The target is putative phosphoserine phosphatase 2 from Acidobacteriota.

Target sequence: MTPLFLLRHGPTSASASGAPLGRLDLSVNADGQAAWPSVKAYLQQLGIQRVLTSELQRARVHALDLGLPCLVLKDLGEQAFGEWEGLPWDQVPGAETYFQNPVLGTPPGGESFARCASRALLAVQGALDGEQSTLVLAHGGPLRAILAHFLGLGLERALDLAWQPFGLTKLEVFGPNRAVLRYHNLPLA

Starting nanobody, numbered sequentially along the chain: DVQLVESGGGLVQAGGSLGLSCAASGTISDYSIMGWYRQAPGKQREMVATSETDGSTAYADSAKGRFTISRDNAKNTVYLQMNSLKPEDTAVYYCNYDSFDSNLKISAYWGQGTQVTVSS

In silico complex, binder last:
Amino acid sequence: MTPLFLLRHGPTSASASGAPLGRLDLSVNADGQAAWPSVKAYLQQLGIQRVLTSELQRARVHALDLGLPCLVLKDLGEQAFGEWEGLPWDQVPGAETYFQNPVLGTPPGGESFARCASRALLAVQGALDGEQSTLVLAHGGPLRAILAHFLGLGLERALDLAWQPFGLTKLEVFGPNRAVLRYHNLPLA
Amino acid sequence: DVQLVESGGGLVQAGGSLGLSCAASGTISDYSIMGWYRQAPGKQREMVATSETDGSTAYADSAKGRFTISRDNAKNTVYLQMNSLKPEDTAVYYCNYDSFDSNLKISAYWGQGTQVTVSS
């Protein structure tokens, strides 16, 4: 079995409001930057051989700071929320309707969670070699899709997975869609 | 099972146009994502454009303004119109079909690929 670690990026300035960020390129906030040295030290004990991340700086900057071979994959970016990006949910037109079908609903100018999951799974499956212990440092949407895929869950159940900033999940992969879940959402900060 | 048949590839001079099509047959899901991905030698497969059953589309930045995806749900067929082609568009283009079961679990299907070559 090959270890696969899934880490959600650190907190941003939007973390308290929960506003959908999507493609907005915010940095990890000051608290997250202060926590990163201890998060990094923990990750360095895990025998990780390479890193996959997105192009968005809230994931990419820390992924690169690990000093391991790192592949930046655009398709690991967070679900695009289009015109809703940066708006608190109570200011989003049609939020109630969206949350009645959050897998297939498409924000104006954005993408569905189904589309996000499709591209994230392709990116990860194309990059995993089945031999190297890998860390994926990315966003809540893509990480939920990846975890659900390896556990045989549908995307509605993927959205039931709580995942905090700097929450770590460990899988032991033994097939292209098969893994043992060792732990989920371990708080590193 | 879903089978995908791509057509329309070939050789074209820079600045030219090509149309690709991909027909899906077999067990067709009520909701699906169809799209085009490409892979140049030594590079990873990348998204070019996708179309969801509801008509929603997505494009890679390299494709925006030059390529247009369209979909005929009655024929289970997706099309890619490629205009203003550049040598860097040279790749094998793959049709993709993501089916979603009643729990919205994804199963991915791929065509055999069609070569697009853009000469300078």

All structures and effects on binding described here are computed predictions, not measurements.

## Candidate 1

The binder's Ser56 changes to Asn and Ala108 to Pro, and the predicted effect is positive. In CDR2, Ser56 only grazes target Thr106, whereas the longer Asn rests against it and forms a hydrogen bond. Position 108, in CDR3, makes no lasting target contact as either residue, though Pro may stiffen the loop. The changes cannot be credited separately, and both enter the running best.

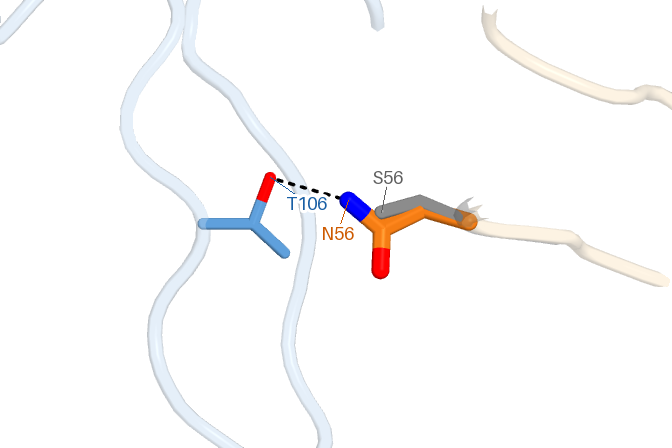
Ser56 to Asn beside target Thr106, with the old side chain in gray, the new one in orange and target residues in blue. Each close-up shows one of several predicted models, with close polar atoms joined by dashes; some don't hold up in repeat predictions, and the text doesn't count them.

## Candidate 2

Changing Asp98 to Ala in CDR3 is predicted to stabilize the complex. Asp hydrogen-bonds to target Ser118, which Ala hardly reaches, but binder Ile106 now meets target Leu121 and binder Pro108 meets target Leu122. Burying a carboxylate beside this hydrophobic helix face may cost more than the hydrogen bond returns. Ala98 is carried forward.

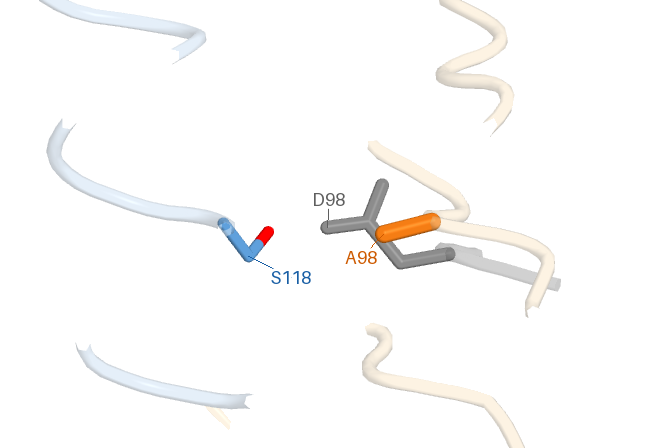
Asp98 to Ala, shown with target Ser118.

## Candidate 3

Ala98 to Thr with Lys105 to Arg, both in CDR3, leaves predicted binding essentially unchanged. Thr restores the hydrogen bond to target Ser118 without a charge, while binder Ile106 loses contact with that serine. Arg lies along target Gly152 and Leu153, as Lys does, and extends to Gly154. The additions bring no net benefit, and neither change is kept.

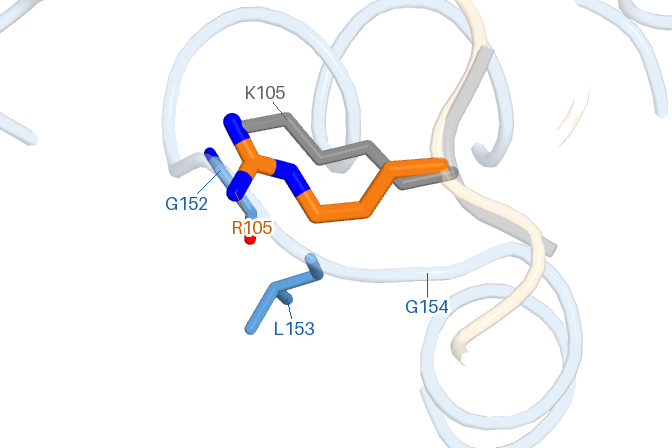
Lys105 to Arg near target Gly152, Leu153 and Gly154.

## Candidate 4

Tyr31 to Pro in CDR1, combined with Ala98 to Thr, has a strongly negative predicted effect. The Tyr ring spans target Leu104 and Ala114, whereas Pro reaches only Leu104. Thr98 again bonds to target Ser118, and binder Ile106 again loses that contact. Since Thr98 is tolerated in candidate 3, Pro31 is the likelier cause, through lost ring packing or a constrained backbone. The running best stands.

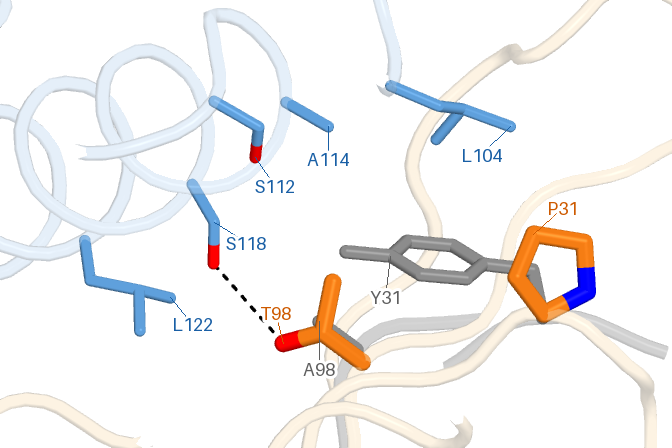
Tyr31 to Pro and Ala98 to Thr, with target Leu104, Ser112, Ala114, Ser118 and Leu122.

## Candidate 5

Together, Ile106 to Phe and Pro108 to Leu in CDR3 are predicted to destabilize the complex greatly. Ile106 nestles among target Ala117, Ser118, Leu121 and Leu155, and Phe retains only Ser118 and Leu121. Leu108 contacts target Leu122 just as Pro does. The aromatic ring may fit the site poorly, or the loop may need the rigidity of Pro. Both changes are dropped.

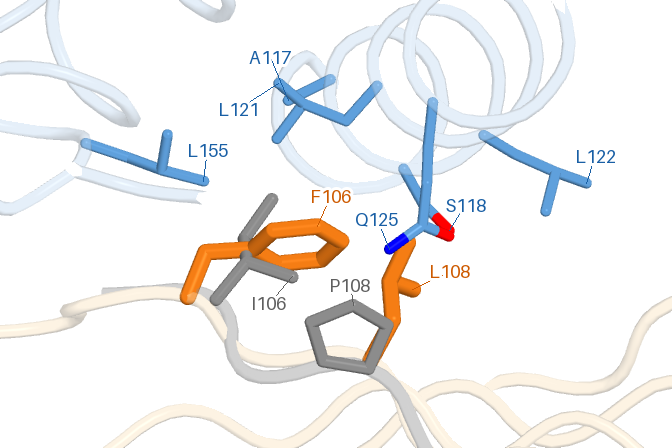
Ile106 to Phe and Pro108 to Leu, with target Ala117, Ser118, Leu121, Leu122, Gln125 and Leu155.

## Candidate 6

With Asn103 to Leu in CDR3, the predicted effect is neutral. Asn only skims target Gly154, Leu155 and Glu156, and Leu likewise skims Gly154 and Leu155. This side chain appears too peripheral for its polarity to matter much. Asn103 stays.

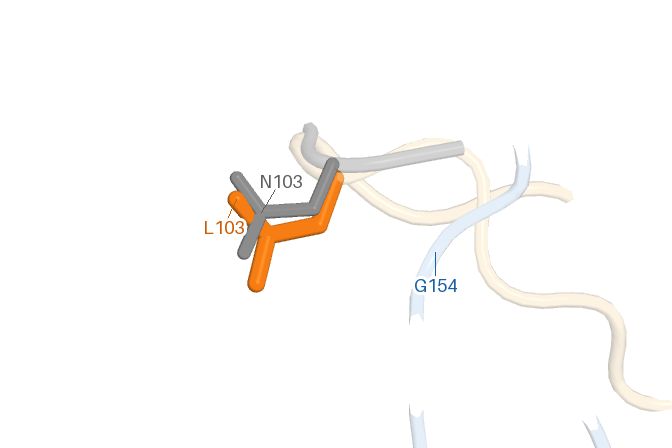
Asn103 to Leu beside target Gly154.

## Candidate 7

Tyr31 to Phe in CDR1 and Leu104 to Thr in CDR3 are jointly predicted to be strongly destabilizing. In the running best, Tyr31 covers target Leu104 and Ala114, while the binder's own Leu104 contacts target Val103 and Glu156 and forms a backbone hydrogen bond with Leu155. The candidate cannot be placed reliably on the target, so its contacts are unknown. Either the missing Tyr hydroxyl or the smaller, more polar Thr could be responsible, and neither change is retained.

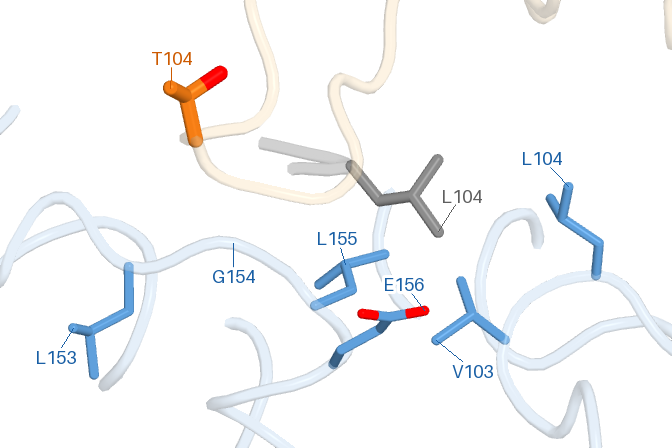
Binder Leu104 to Thr, overlaid on the earlier design's pose, with target Val103, Leu104, Leu153, Gly154, Leu155 and Glu156.

## Candidate 8

The predicted effect of Ser32 to Asn in CDR1 with Leu104 to Tyr in CDR3 is positive. Tyr104 preserves the contacts with target Val103 and Glu156 and the backbone bond to Leu155, and its ring adds packing against target Leu104 and Leu155. Binder Asn103 also regains a backbone hydrogen bond to Leu155 that is present in the starting design. Position 32 has no stable target contact before or after, so fuller coverage of this hydrophobic patch by Tyr is the plausible explanation, though it is not tested alone. Both changes join the running best.

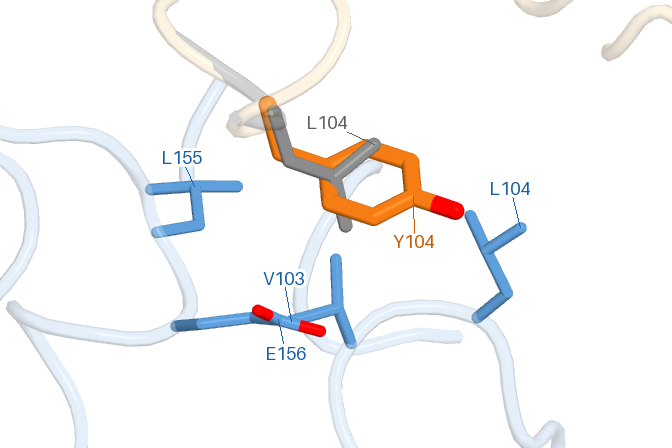
Binder Leu104 to Tyr among target Val103, Leu104, Leu155 and Glu156.

## Candidate 9

Tyr31 changes to Thr and Pro108 to Val, with a large negative predicted effect. Thr31 loses target Ala114 and only brushes target Leu104, while Val108 maintains the contact with target Leu122. The CDR2 hydrogen bonds from Glu52 to target Ser112 and from Asn56 to target Thr106 also disappear. The Tyr ring may help seat the neighboring loop, although the loss of Pro could contribute too. The candidate is set aside.

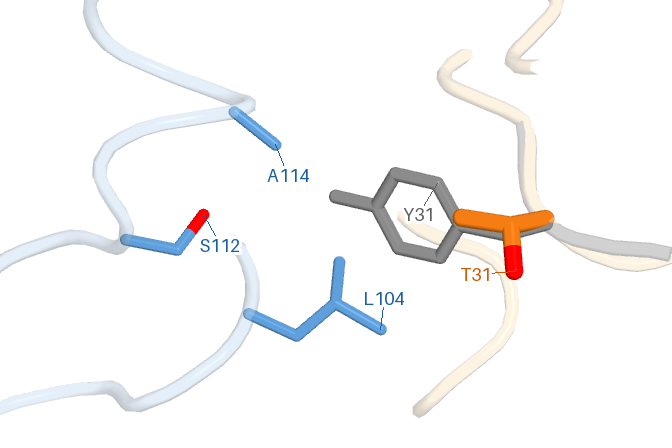
Tyr31 to Thr, shown with target Leu104, Ser112 and Ala114.

## Candidate 10

Pairing Tyr31 to Pro with Tyr104 to Gln is predicted to destabilize the complex severely. Both tyrosines contact target Leu104, with Tyr31 also covering Ala114 and Tyr104 covering Val103, Leu155 and Glu156. Without them, no dependable binding arrangement emerges, which is consistent with a need for large rings over this patch. The running best keeps both tyrosines.

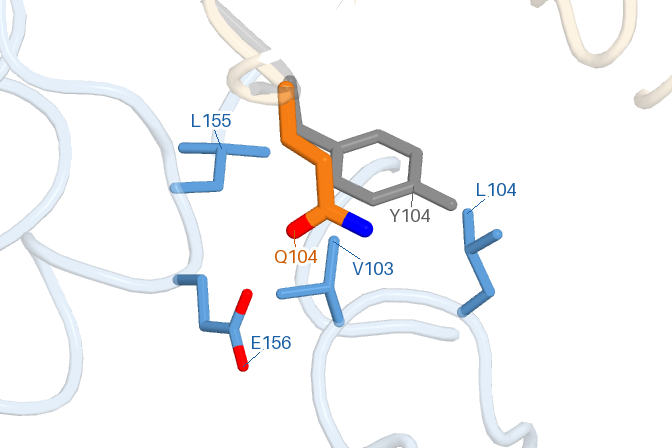
Tyr104 to Gln, shown with target Val103, Leu104, Leu155 and Glu156.

## Candidate 11

Ile106 to Leu makes no appreciable difference to predicted stability. Leu holds on to target Ala117 and Leu121 and trades Leu155 for Ser118, while binder Pro108 picks up target Leu121. The site seems to accept either aliphatic isomer, and the Leu155 contact at this position appears dispensable. Ile106 remains.

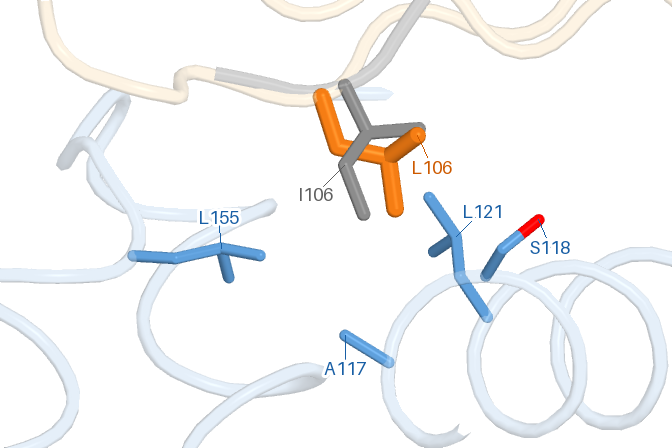
Ile106 to Leu among target Ala117, Ser118, Leu121 and Leu155.

## Candidate 12

For Asn96 to Val and Tyr104 to Gln, both in CDR3, the predicted effect is strongly negative. Val96 sits against target Leu122, which Asn scarcely reaches. Gln104 keeps target Val103 and the backbone bond to Leu155 but gives up packing against target Leu104, Leu155 and Glu156.

In the binder framework, Tyr37 gains contact and a hydrogen bond with target Asp75, and Trp110 bonds to target Gln125. However, the Glu52 and Asn56 hydrogen bonds are lost, as is the salt bridge from binder Asp61 to target Lys74. This suggests that the binder shifts, possibly because it lacks the Tyr104 ring, though Val96 may share the blame. Neither change is kept.

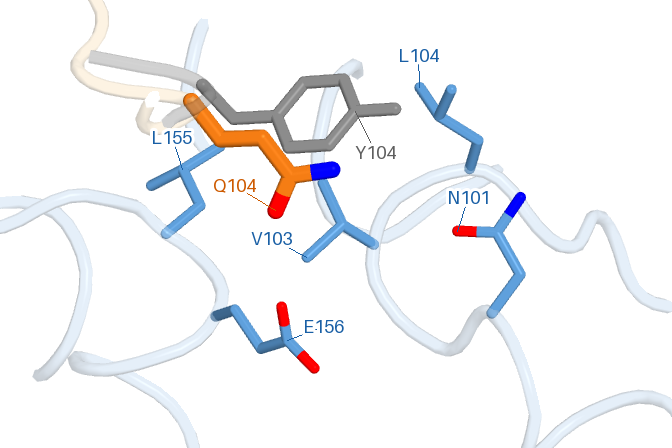
Tyr104 to Gln near target Asn101, Val103, Leu104, Leu155 and Glu156.

## Candidate 13

Ala58 to Trp in CDR2 with Lys105 to Tyr in CDR3 is predicted to leave the complex about as stable as before. Trp keeps Ala's contact with target Arg115 and spreads to Ala80, Gly110 and Glu111. Tyr keeps target Gly152, adds His149 and hydrogen-bonds to Asn177. The salt bridge between binder Asp61 and target Lys74 is lost, which may offset the larger contact surface. The running best is unchanged.

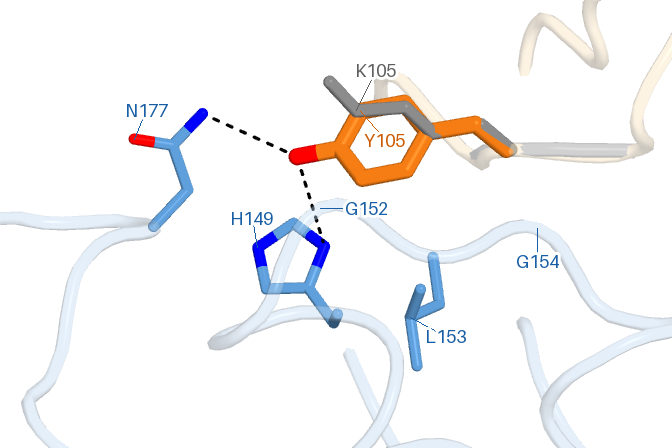
Lys105 to Tyr, with target His149, Gly152, Leu153, Gly154 and Asn177.

## Candidate 14

The change of Asn56 to Arg has a negligible predicted effect. Both residues hydrogen-bond to target Thr106, and Arg also lies against it. A polar side chain long enough to reach this threonine seems sufficient, with no evident benefit from a positive charge. Asn56 is retained.

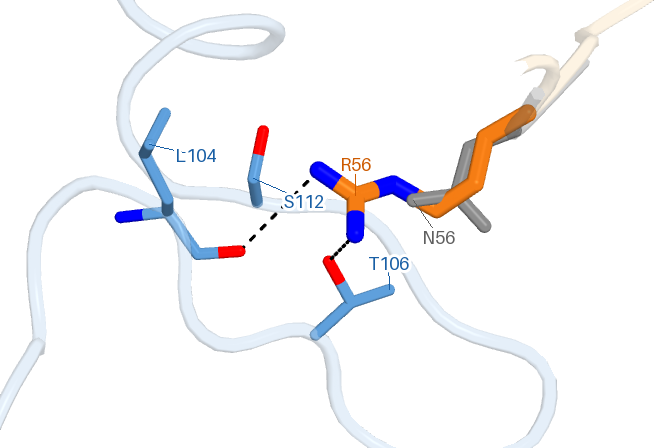
Asn56 to Arg near target Leu104, Thr106 and Ser112.

## Candidate 15

Ile33 to Glu in CDR1 and Lys105 to Gln in CDR3 together have a strongly negative predicted effect. Like Ile, Glu lies against target Arg115, and it adds a salt bridge to that residue and a hydrogen bond to Ser118. Gln105 keeps target Gly152 and adds Leu153. In CDR2, Thr50 now touches target Arg115 without hydrogen-bonding to it, and the bonds from Glu52 to target Ser112 and Asn56 to target Thr106 vanish.

Because position 105 tolerates Arg and Tyr in other candidates, Glu33 is the more probable cause. Its charge may compete for Arg115 and disturb the surrounding hydrogen bonds. Both changes are discarded.

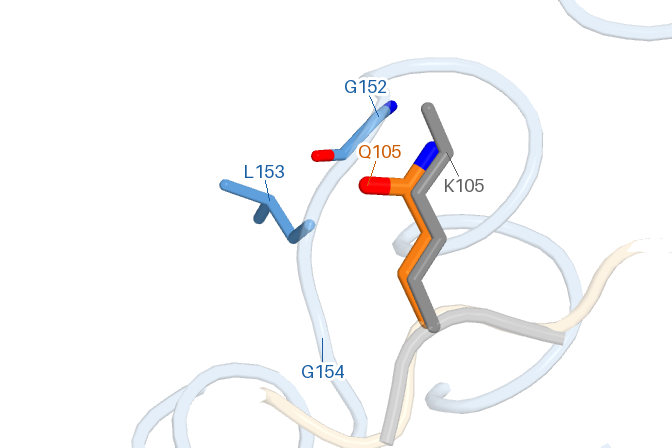
Lys105 to Gln beside target Gly152, Leu153 and Gly154.

## Final design and target preferences

The best design overall is candidate 8, which carries Ser32 to Asn, Ser56 to Asn, Asp98 to Ala, Leu104 to Tyr and Ala108 to Pro. It is predicted to form a far more stable complex than the starting nanobody, with a confidently modelled interface.

Final sequence: DVQLVESGGGLVQAGGSLGLSCAASGTISDYNIMGWYRQAPGKQREMVATSETDGNTAYADSAKGRFTISRDNAKNTVYLQMNSLKPEDTAVYYCNYASFDSNYKISPYWGQGTQVTVSS

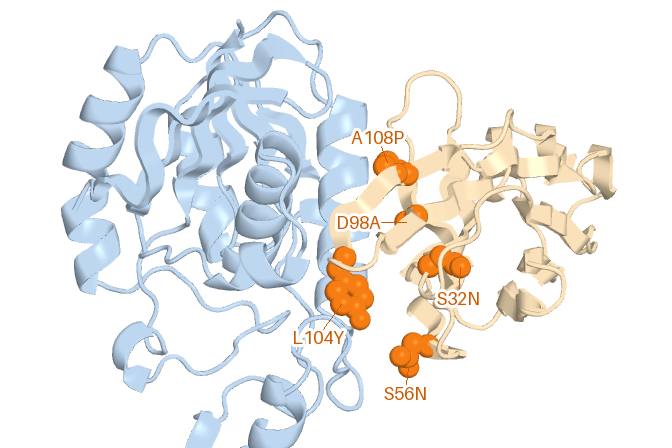
The whole final complex, with the target in pale blue, the binder in pale orange and the side chains that differ from the start as orange spheres.

The predictions favor large aromatic side chains over the target patch formed by Val103, Leu104, Ala114 and Leu155. The binder supplies Tyr31, Phe100 and Tyr104, with backbone hydrogen bonds from positions 103 and 104 to target Leu155. Along the target helix bearing Ala117, Ser118, Leu121 and Leu122, they favor an uncharged residue at binder position 98, Ile or Leu at 106, and Pro at 108, with framework Tyr37 and Trp110 also covering Leu122.

Beside these surfaces, the favored designs keep Ile33 against target Arg115 and preserve hydrogen bonds from binder Thr50 to Arg115, Glu52 to Ser112, and Asn or Arg at 56 to Thr106. The side chains at binder positions 58, 103 and 105 appear permissive.

The predictions disfavor Asp at 98 and, judging from paired changes only, replacing Tyr31, placing Thr or Gln at 104, putting Glu at 33, or combining Phe106 with Leu108. New polar contacts do not appear to compensate for lost aromatic packing or broken CDR2 hydrogen bonds.